# Nanobody mutations at the interface with an ATP synthase delta/epsilon domain

The target is the ATP synthase F1 complex delta/epsilon subunit N-terminal domain-containing protein from Bacteria candidate phyla.

Target sequence: MAEQPRFKVKVFSPYQTFYKGTALSLSAQNATGPFDVLFNHGNFFTLISPGIVRVDTGYDTVEIEVTRGIMRVADNNVTLFANV

Starting nanobody, numbered sequentially along the chain: EVQLVESGGGLVQAGGSLRLSCAASGRTDDIIFMGWFRQAPGKERTFVARIIPFIDFPYYADSVKGRFTISRDNAKNTVYLQMNSLKPEDTAIYYCAAETLLSDDDDYDYWGQGTQVTVSS

Computed backbone of the complex, before any changes:
């Protein structure tokens, strides 16, 4: 049976952690529009535009309202520092 | 898989200054936070300061704001704690800690062995 590949993610603000764990995908938005992050996504660093960030954990979907943020994607690790 | 080594502790008179260093090695790309905690004799370990190294975003406990400054040198994978206007109540073992993506726990995964800071009156 084929295991769906996962990446590590933390979505947090100065005040709380919204999610830390593994994910099948993350959807978000930046100045160029909506985008998705999956396993083996290339490295990039972006500002996050206002909207809902969705994390598909394979078990449920975590939805986080973000007014602004900073995201780093590197080596199957995703860090989103929100509402800063 | 991350090792943290503190240095810079010592004995100093009240009102003086010290700079602590914490060098990280191993899987350092996974680090989200690096920070400092301290433990006075007979007390629980308490938070002092932390930084998010990839965006240089510091946070401080109220008790040290304005006196302590946390900073980073990402080329050396090192975090510094500049401690000014030291008080006897700052006497403690200071521990460096890191939270990483290597664990799913929302907590600091790796700890140094500590460095003693003693502030005499």
């Amino acid at each position: 049976m084929a295991e769906q590949p996962r990446f590590k993610v933390k979505v947090f603000s100065p005040y709380q952690t919204f999610y830390k764990g593994t994910a099948l995908s993350l959807s978000a938005q930046n100045a160029t529009g909506p985008f998705d992050v999956l396993f083996n996504h290339g490295n990039f660093f972006t500002l996050i535009s206002p909207g809902i960030v969705r994390v598909d954990t394979g078990y449920d979907t975590v939805e986080i309202e973000v007014t602004r943020g900073i995201m780093r994607v590197a080596d199957n690790n995703v860090t989103l520092f929100a509402n800063v | 898989e991350v090792q943290l080594v503190e240095s810079g502790g010592g004995l100093v008179q009240a009102g003086g200054s010290l700079r602590l260093s914490c060098a990280a090695s191993g899987r350092t790309d996974d680090i989200i936070f690096m920070g400092w905690f301290r433990q006075a004799p007979g007390k629980e370990r308490t938070f002092v300061a932390r930084i998010i190294p990839f965006i240089d975003f510091p946070y401080y406990a109220d008790s040290v704001k304005g006196r302590f400054t946390i900073s980073r040198d990402n080329a050396k994978n090192t975090v510094y704690l500049q401690m000014n206007s030291l008080k006897p109540e700052d006497t403690a073992i200071y521990y460096c800690a890191a939270e990483t993506l290597l664990s799913d726990d929302d907590d600091y995964d790796y700890w140094g062995q500590g460095t003693q800071v003693t502030v005499s009156s």

All structures and binding effects here are model predictions, and experiments might show something different.

## CDR2 and CDR1 near target F81 and D75

Trial 1 mutates the binder from F to W at position 57, a CDR2 residue that rests against target F81. The variant is predicted to perform far worse than the starting design, which remains the reference (the best design so far). No reliable binding mode emerges, so the contacts cannot show whether the larger ring is poorly accommodated.

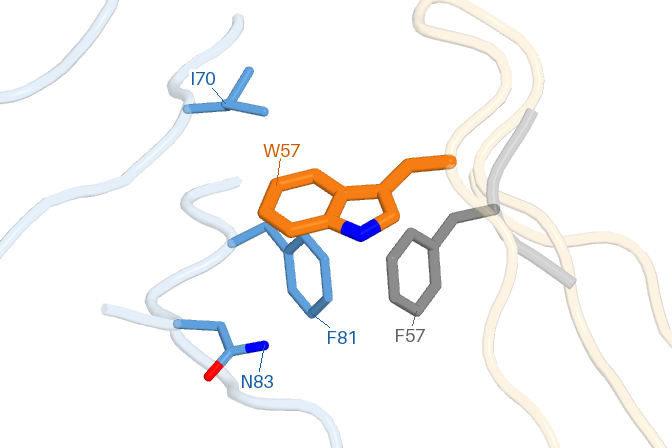
F to W at position 57 with target I70, F81 and N83; close-ups show the old side chain in gray, the new one in orange and target residues in blue. Only one of the repeated predictions is pictured each time, with dashes for its possible hydrogen bonds; the text counts only contacts that most of the models share.

Trial 2 combines two CDR1 mutations, D to S at position 29 and I to V at position 32. D29 lies near the like charge of target D75, and I32 packs against target K10 and F12. The predicted outcome is an improvement, and the variant becomes the reference. S29 lies against D75 and hydrogen bonds to it, with a backbone hydrogen bond to target N77, while V32 keeps the same partners. Binder R27 gains a hydrogen bond to the D75 backbone, and binder L101 loses contact with target V9. Relief of charge repulsion is a plausible cause, although neither mutation is tested alone.

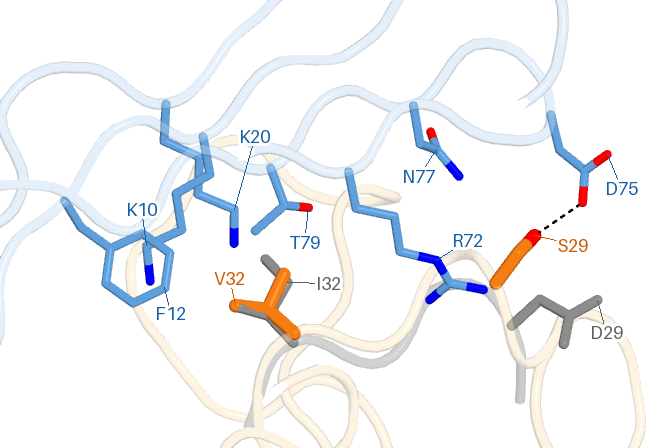
D to S at position 29 and I to V at position 32, with target K10, F12, K20, R72, D75, N77 and T79.

Trial 3 applies F to W at position 57 to the new reference, where F57 still contacts target F81. The mutation is predicted to weaken binding greatly and is not kept. The complex again cannot be modelled with confidence, so the CDR1 mutations have not made tryptophan acceptable.

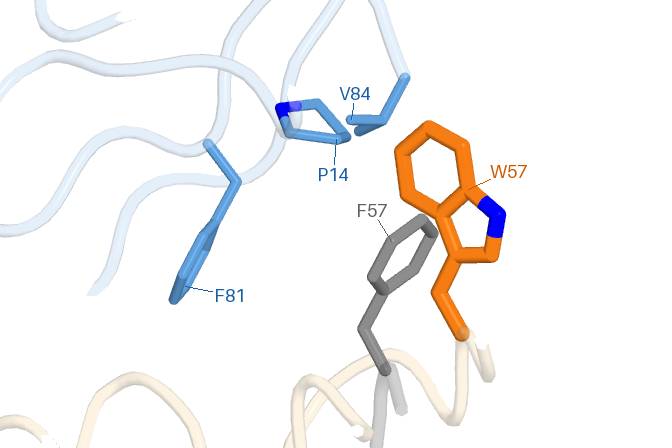
F to W at position 57, with target P14, F81 and V84.

## CDR3 along target K20

Trial 4 introduces S to T at position 103 in CDR3, where the serine makes a backbone hydrogen bond with target K20. The substitution is roughly neutral for predicted affinity, and the reference stands. T103 makes the same bond, as is reasonable for a main-chain interaction that an added methyl group need not disturb.

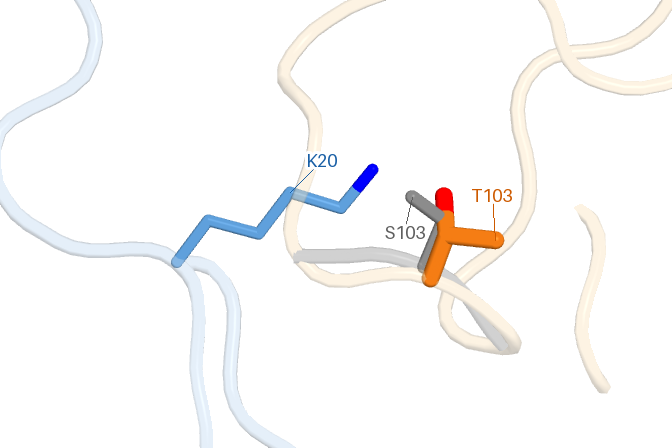
S to T at position 103, with target K20.

Trial 5 changes the same K20-bonded serine, this time S to G at position 103. This variant is predicted to perform far worse than the reference and is discarded. Its placement on the target is uncertain. Glycine can form backbone hydrogen bonds, but its flexibility may loosen the loop conformation that presents them.

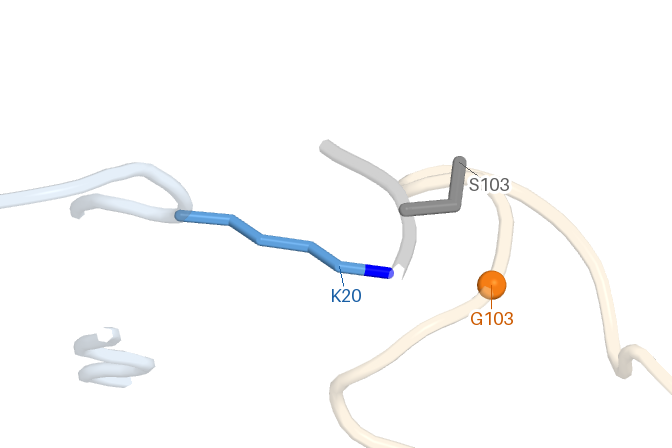
S to G at position 103, with target K20.

Trial 6 pairs E to D at position 99 with S to N at position 103, both in CDR3. E99 forms salt bridges with target K10 and K20, and S103 has its backbone bond to K20. The result is a large loss in predicted engagement, and neither mutation is kept. No dependable complex is obtained. Aspartate preserves the charge but may be too short to reach both lysines, though the asparagine could also be responsible.

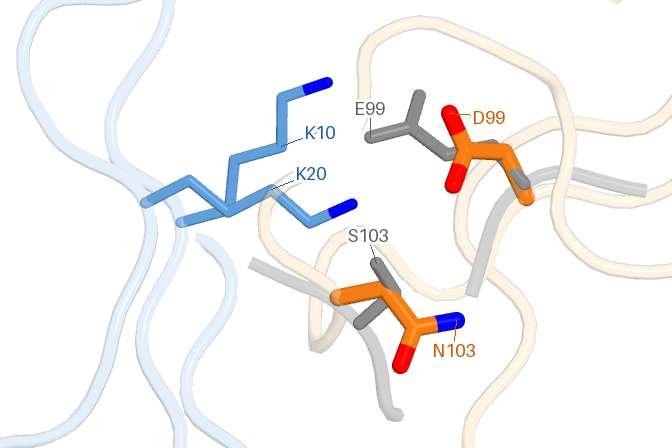
E to D at position 99 and S to N at position 103, laid onto the reference pose, with target K10 and K20.

## CDR1 and the target D75 loop

Trial 7 makes R to F at position 27 and V to N at position 32. R27 hydrogen bonds to the backbone of target D75, and V32 sits against target K10 and F12. Together the mutations are predicted to weaken binding severely, so the reference is unchanged. The variant finds no well-defined position on the target. Phenylalanine has no side-chain hydrogen bond donor, and asparagine brings a polar amide to a largely nonpolar contact; either could account for the loss.

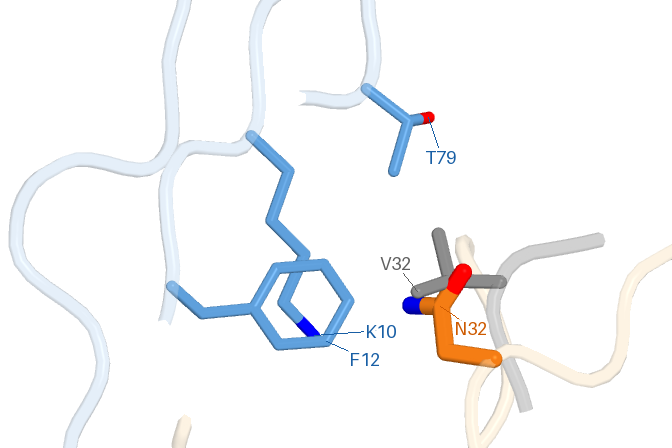
V to N at position 32, with target K10, F12 and T79.

Trial 8 replaces the arginine bonded to the target D75 backbone, with R to Y at position 27. The substitution enhances predicted affinity and is carried forward as the reference. Y27 keeps that bond, packs against D75 and adds a hydrogen bond to target N77. Binder S29 exchanges its backbone bond to N77 for a side-chain one, and binder D30 now lies against N77 without hydrogen bonding. In CDR3, L101 gains packing with target K20, while D106 loses packing with target T17. Tyrosine probably suits this loop because it offers both a flat ring and a hydroxyl group.

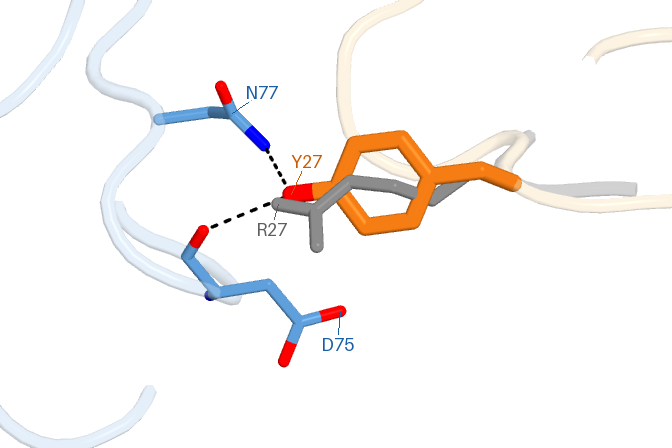
R to Y at position 27, with target D75 and N77.

## CDR2 packing and CDR3 polar contacts

Trial 9 tests F to W at position 57 in the Y27 background, where F57 touches target P14 as well as F81. The variant is predicted to perform far worse than the reference and is dropped. Once more there is no trustworthy structure from which to read a cause.

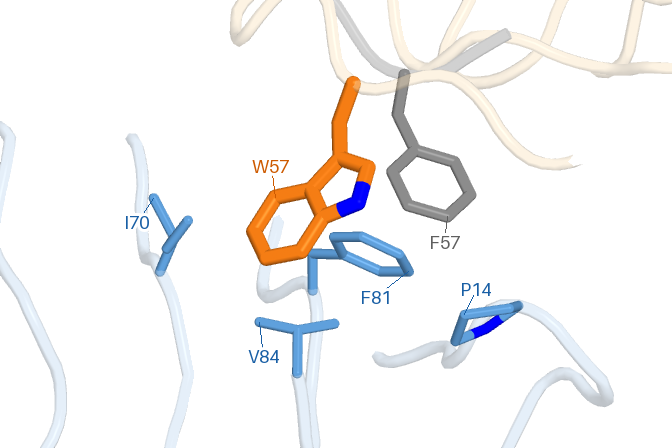
F to W at position 57, with target P14, I70, F81 and V84.

Trial 10 returns to S to T at position 103, where S103 retains its backbone bond to target K20. Predicted engagement is essentially unchanged, and serine stays. Threonine preserves the bond in this background too.

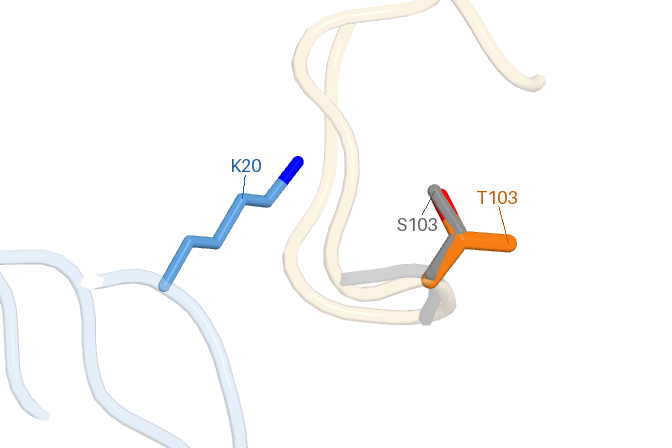
S to T at position 103 in the Y27 background, with target K20.

Trial 11 places a charge at the same K20-bonded site, with S to E at position 103. The mutation leaves predicted binding about as it is and is not adopted. E103 keeps the backbone bond but forms no salt bridge with the lysine. This suggests that the position contributes mainly through its backbone, and that a nearby opposite charge does not guarantee a useful ion pair.

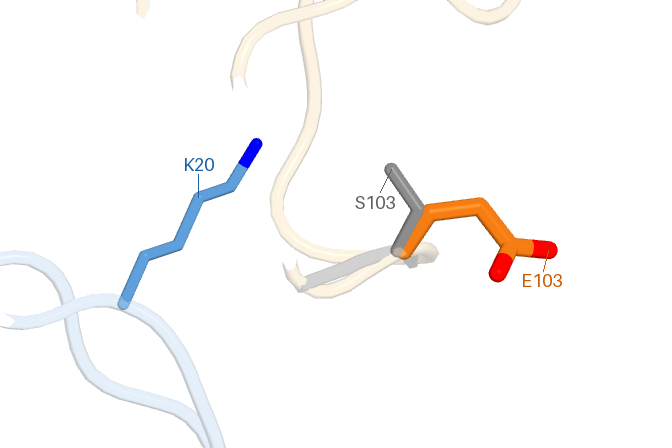
S to E at position 103, with target K20.

Trial 12 combines I to V at position 55 in CDR2 with L to F at position 102 in CDR3. I55 packs against target I70 and F81, whereas L102 only grazes target K8. The pair sharply reduces predicted affinity and is not retained. No convincing binding mode remains. Valine may underfill the hydrophobic contact, or phenylalanine may disturb CDR3, and the trial cannot separate the two.

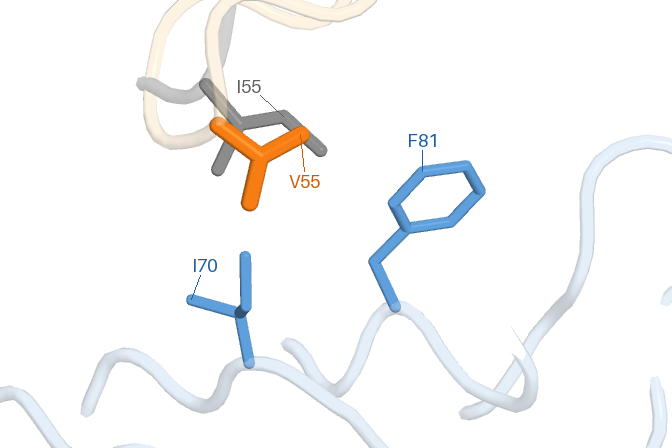
I to V at position 55, with target I70 and F81.

Trial 13 makes D to S at position 106 in CDR3, where the aspartate has a salt bridge with target K10 and a hydrogen bond to target T17. The variant is predicted to perform far worse than the reference, which stays in place. S106 has no stable target contact. Binder E99 also loses its salt bridges to K10 and K20, and binder T100 loses its backbone bond to K20. New contacts, from binder D30 to target K8 and from binder L102 to K8 and K20, do not compensate. D106 therefore appears to hold the wider CDR3 network in register.

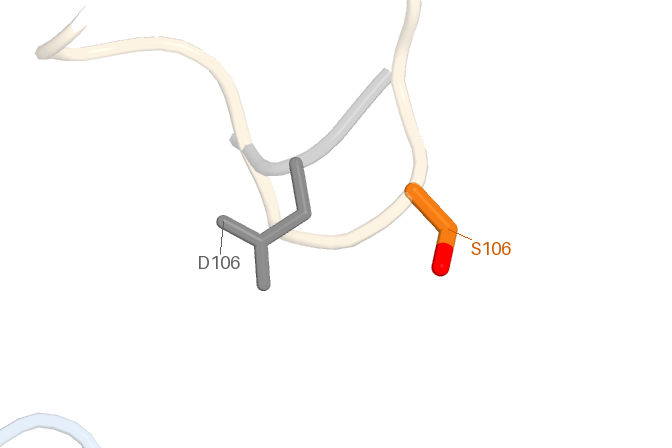
D to S at position 106, with the old binder laid onto the new pose and no target residue close enough to be drawn.

## Around target N77 and K8

Trial 14 introduces D to S at position 30, a CDR1 residue lying against target N77. The predicted outcome is an improvement, and this variant becomes the reference. S30 makes only marginal contact with N77, and binder S29 loses its hydrogen bond to that residue. In CDR3, however, D104 regains the salt bridge to target K8 seen in the starting design, and D106 packs against target T17 again. The benefit seems indirect: removing a carboxylate with no charged partner may let the loops settle more favorably.

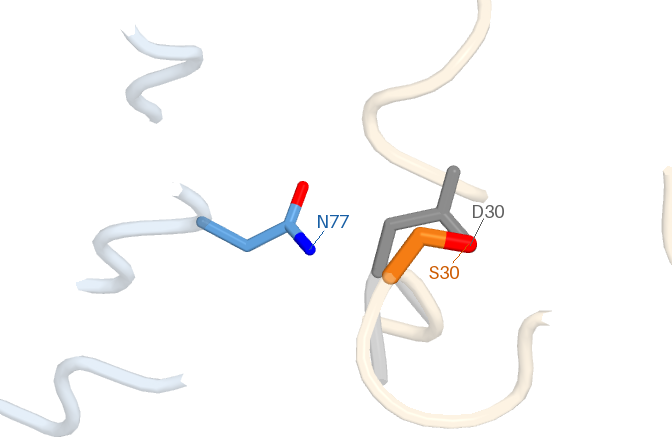
D to S at position 30, with target N77.

Trial 15 makes T to D at position 100 in CDR3, where the threonine has a backbone hydrogen bond with target K20. The mutation is predicted to weaken binding greatly and is set aside. D100 keeps the bond, but binder L101 loses a backbone bond to target K8, and binder S29 no longer packs against target D75. These modest changes do not fully explain so large a loss. The unpaired charge or the removal of a branched side chain may unsettle the loop.

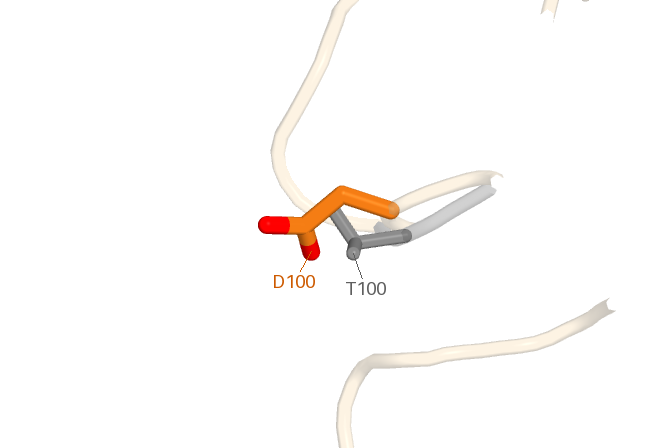
T to D at position 100, with no target residue close enough to be drawn.

Trial 16 tests L to F at position 101. This CDR3 leucine has a backbone bond to target K8 and nestles among target K8, V9, K10, K20 and N77. The substitution reduces predicted affinity, and leucine is retained. F101 keeps most of these contacts and reaches target V78 and T79, but gives up K20. In CDR1, S29 loses a backbone bond to target R72 and V32 loses contact with K10. The larger ring may gain its extra surface by displacing the neighboring loop.

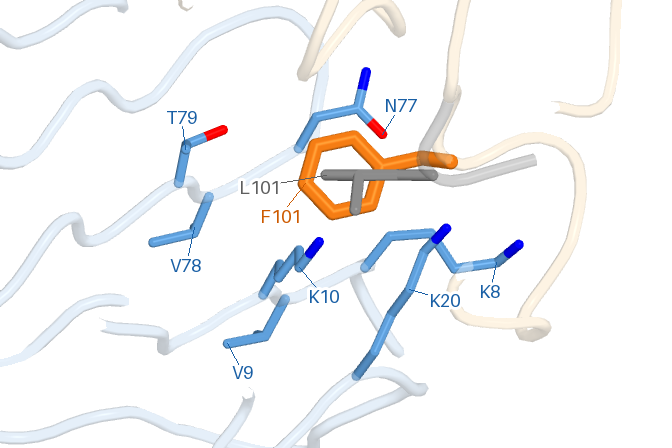
L to F at position 101, with target K8, V9, K10, K20, N77, V78 and T79.

## Target F81 and the lysine cluster

Trial 17 combines F to W at position 57 with S to T at position 103. In the reference, F57 contacts target F81 and S103 has its backbone bond to target K20. The variant is predicted to perform on par with the reference and does not replace it. W57 packs against F81 and target V84, and T103 keeps the bond, so the larger ring can be accommodated in this design.

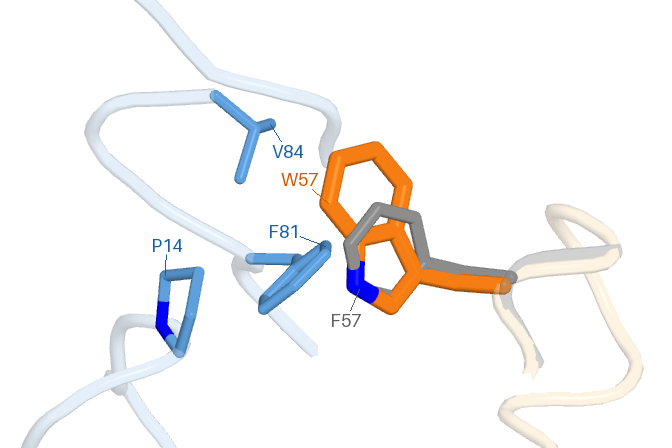
F to W at position 57, with target P14, F81 and V84.

Trial 18 makes F to W at position 57 alone, again replacing the ring that rests on target F81. Predicted engagement shows no appreciable change, and phenylalanine stays. W57 touches target P14 and F81, so its tolerance does not require T103. The background differs from that of trial 9 only by S30, which may make the interface more forgiving, although the contacts do not show how. Tryptophan brings no predicted gain in any background tried.

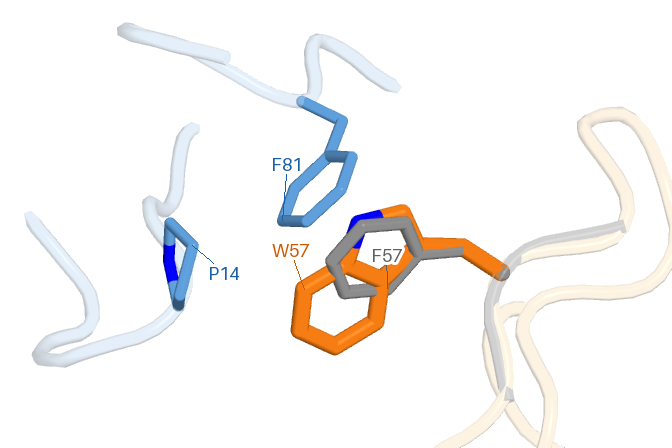
F to W at position 57 in the S30 background, with target P14 and F81.

Trial 19 pairs S to R at position 30 with E to Y at position 99. S30 only brushes target N77, while E99 forms salt bridges with target K10 and K20. The pair is predicted to weaken binding severely and is not kept. The variant cannot be placed reliably on the target. Losing the carboxylate between the lysines is a likely cause, but a bulky cation near this basic surface could contribute as well.

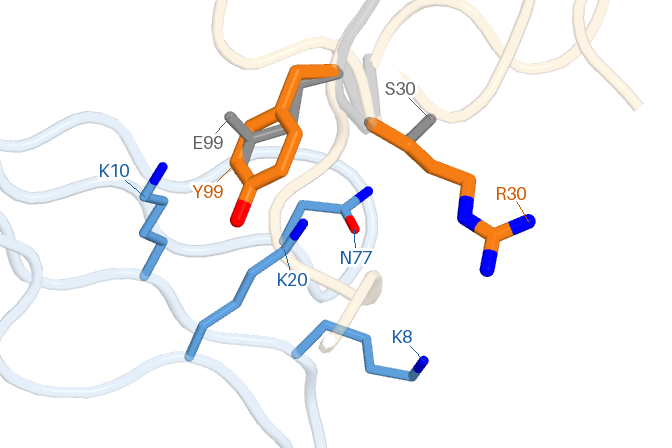
S to R at position 30 and E to Y at position 99, laid onto the reference pose, with target K8, K10, K20 and N77.

## The resulting interface

The best design overall comes from trial 14. It carries R to Y at position 27, D to S at positions 29 and 30, and I to V at position 32, all in CDR1. It is predicted to bind far better than the starting design, and its interface is modelled with confidence.

Final sequence: EVQLVESGGGLVQAGGSLRLSCAASGYTSSIVFMGWFRQAPGKERTFVARIIPFIDFPYYADSVKGRFTISRDNAKNTVYLQMNSLKPEDTAIYYCAAETLLSDDDDYDYWGQGTQVTVSS

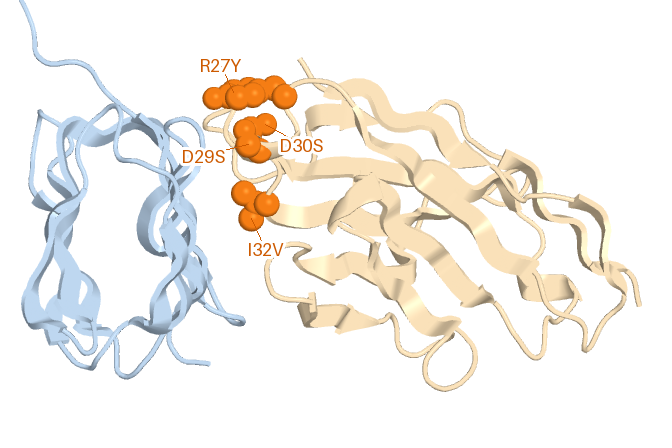
The whole final complex, with the target in pale blue, the binder in pale orange and side chains that differ from the start as orange spheres.

At the target loop bearing D75, the predictions favor neutral hydrogen-bonding residues. Binder Y27 supplies a ring and a hydroxyl group to D75 and N77, and small serines occupy positions 29 and 30 in place of aspartates.

On the target's strands, the modelled complex relies on nonpolar side chains. Binder V32, F33 and I52 cover target F12, while I52, F54, I55 and F57 spread over target F45, I70 and F81. Leucine fits better than phenylalanine at binder position 101, and phenylalanine is the safer choice at 57, where tryptophan is at best neutral.

At the target lysines, the predictions favor well-placed acidic residues: binder E99 for K10 and K20, D104 for K8, and D106 for K10 and nearby T17. Backbone bonds from binder T100, S103 and D105 to K20, and from L101 to K8, complete this network, with serine, threonine or glutamate tolerated at 103. The predictions argue against glycine at 103, aspartate at 100 and removal of the carboxylate at 106. They also advise caution with E99, although its replacements are tested only alongside other mutations.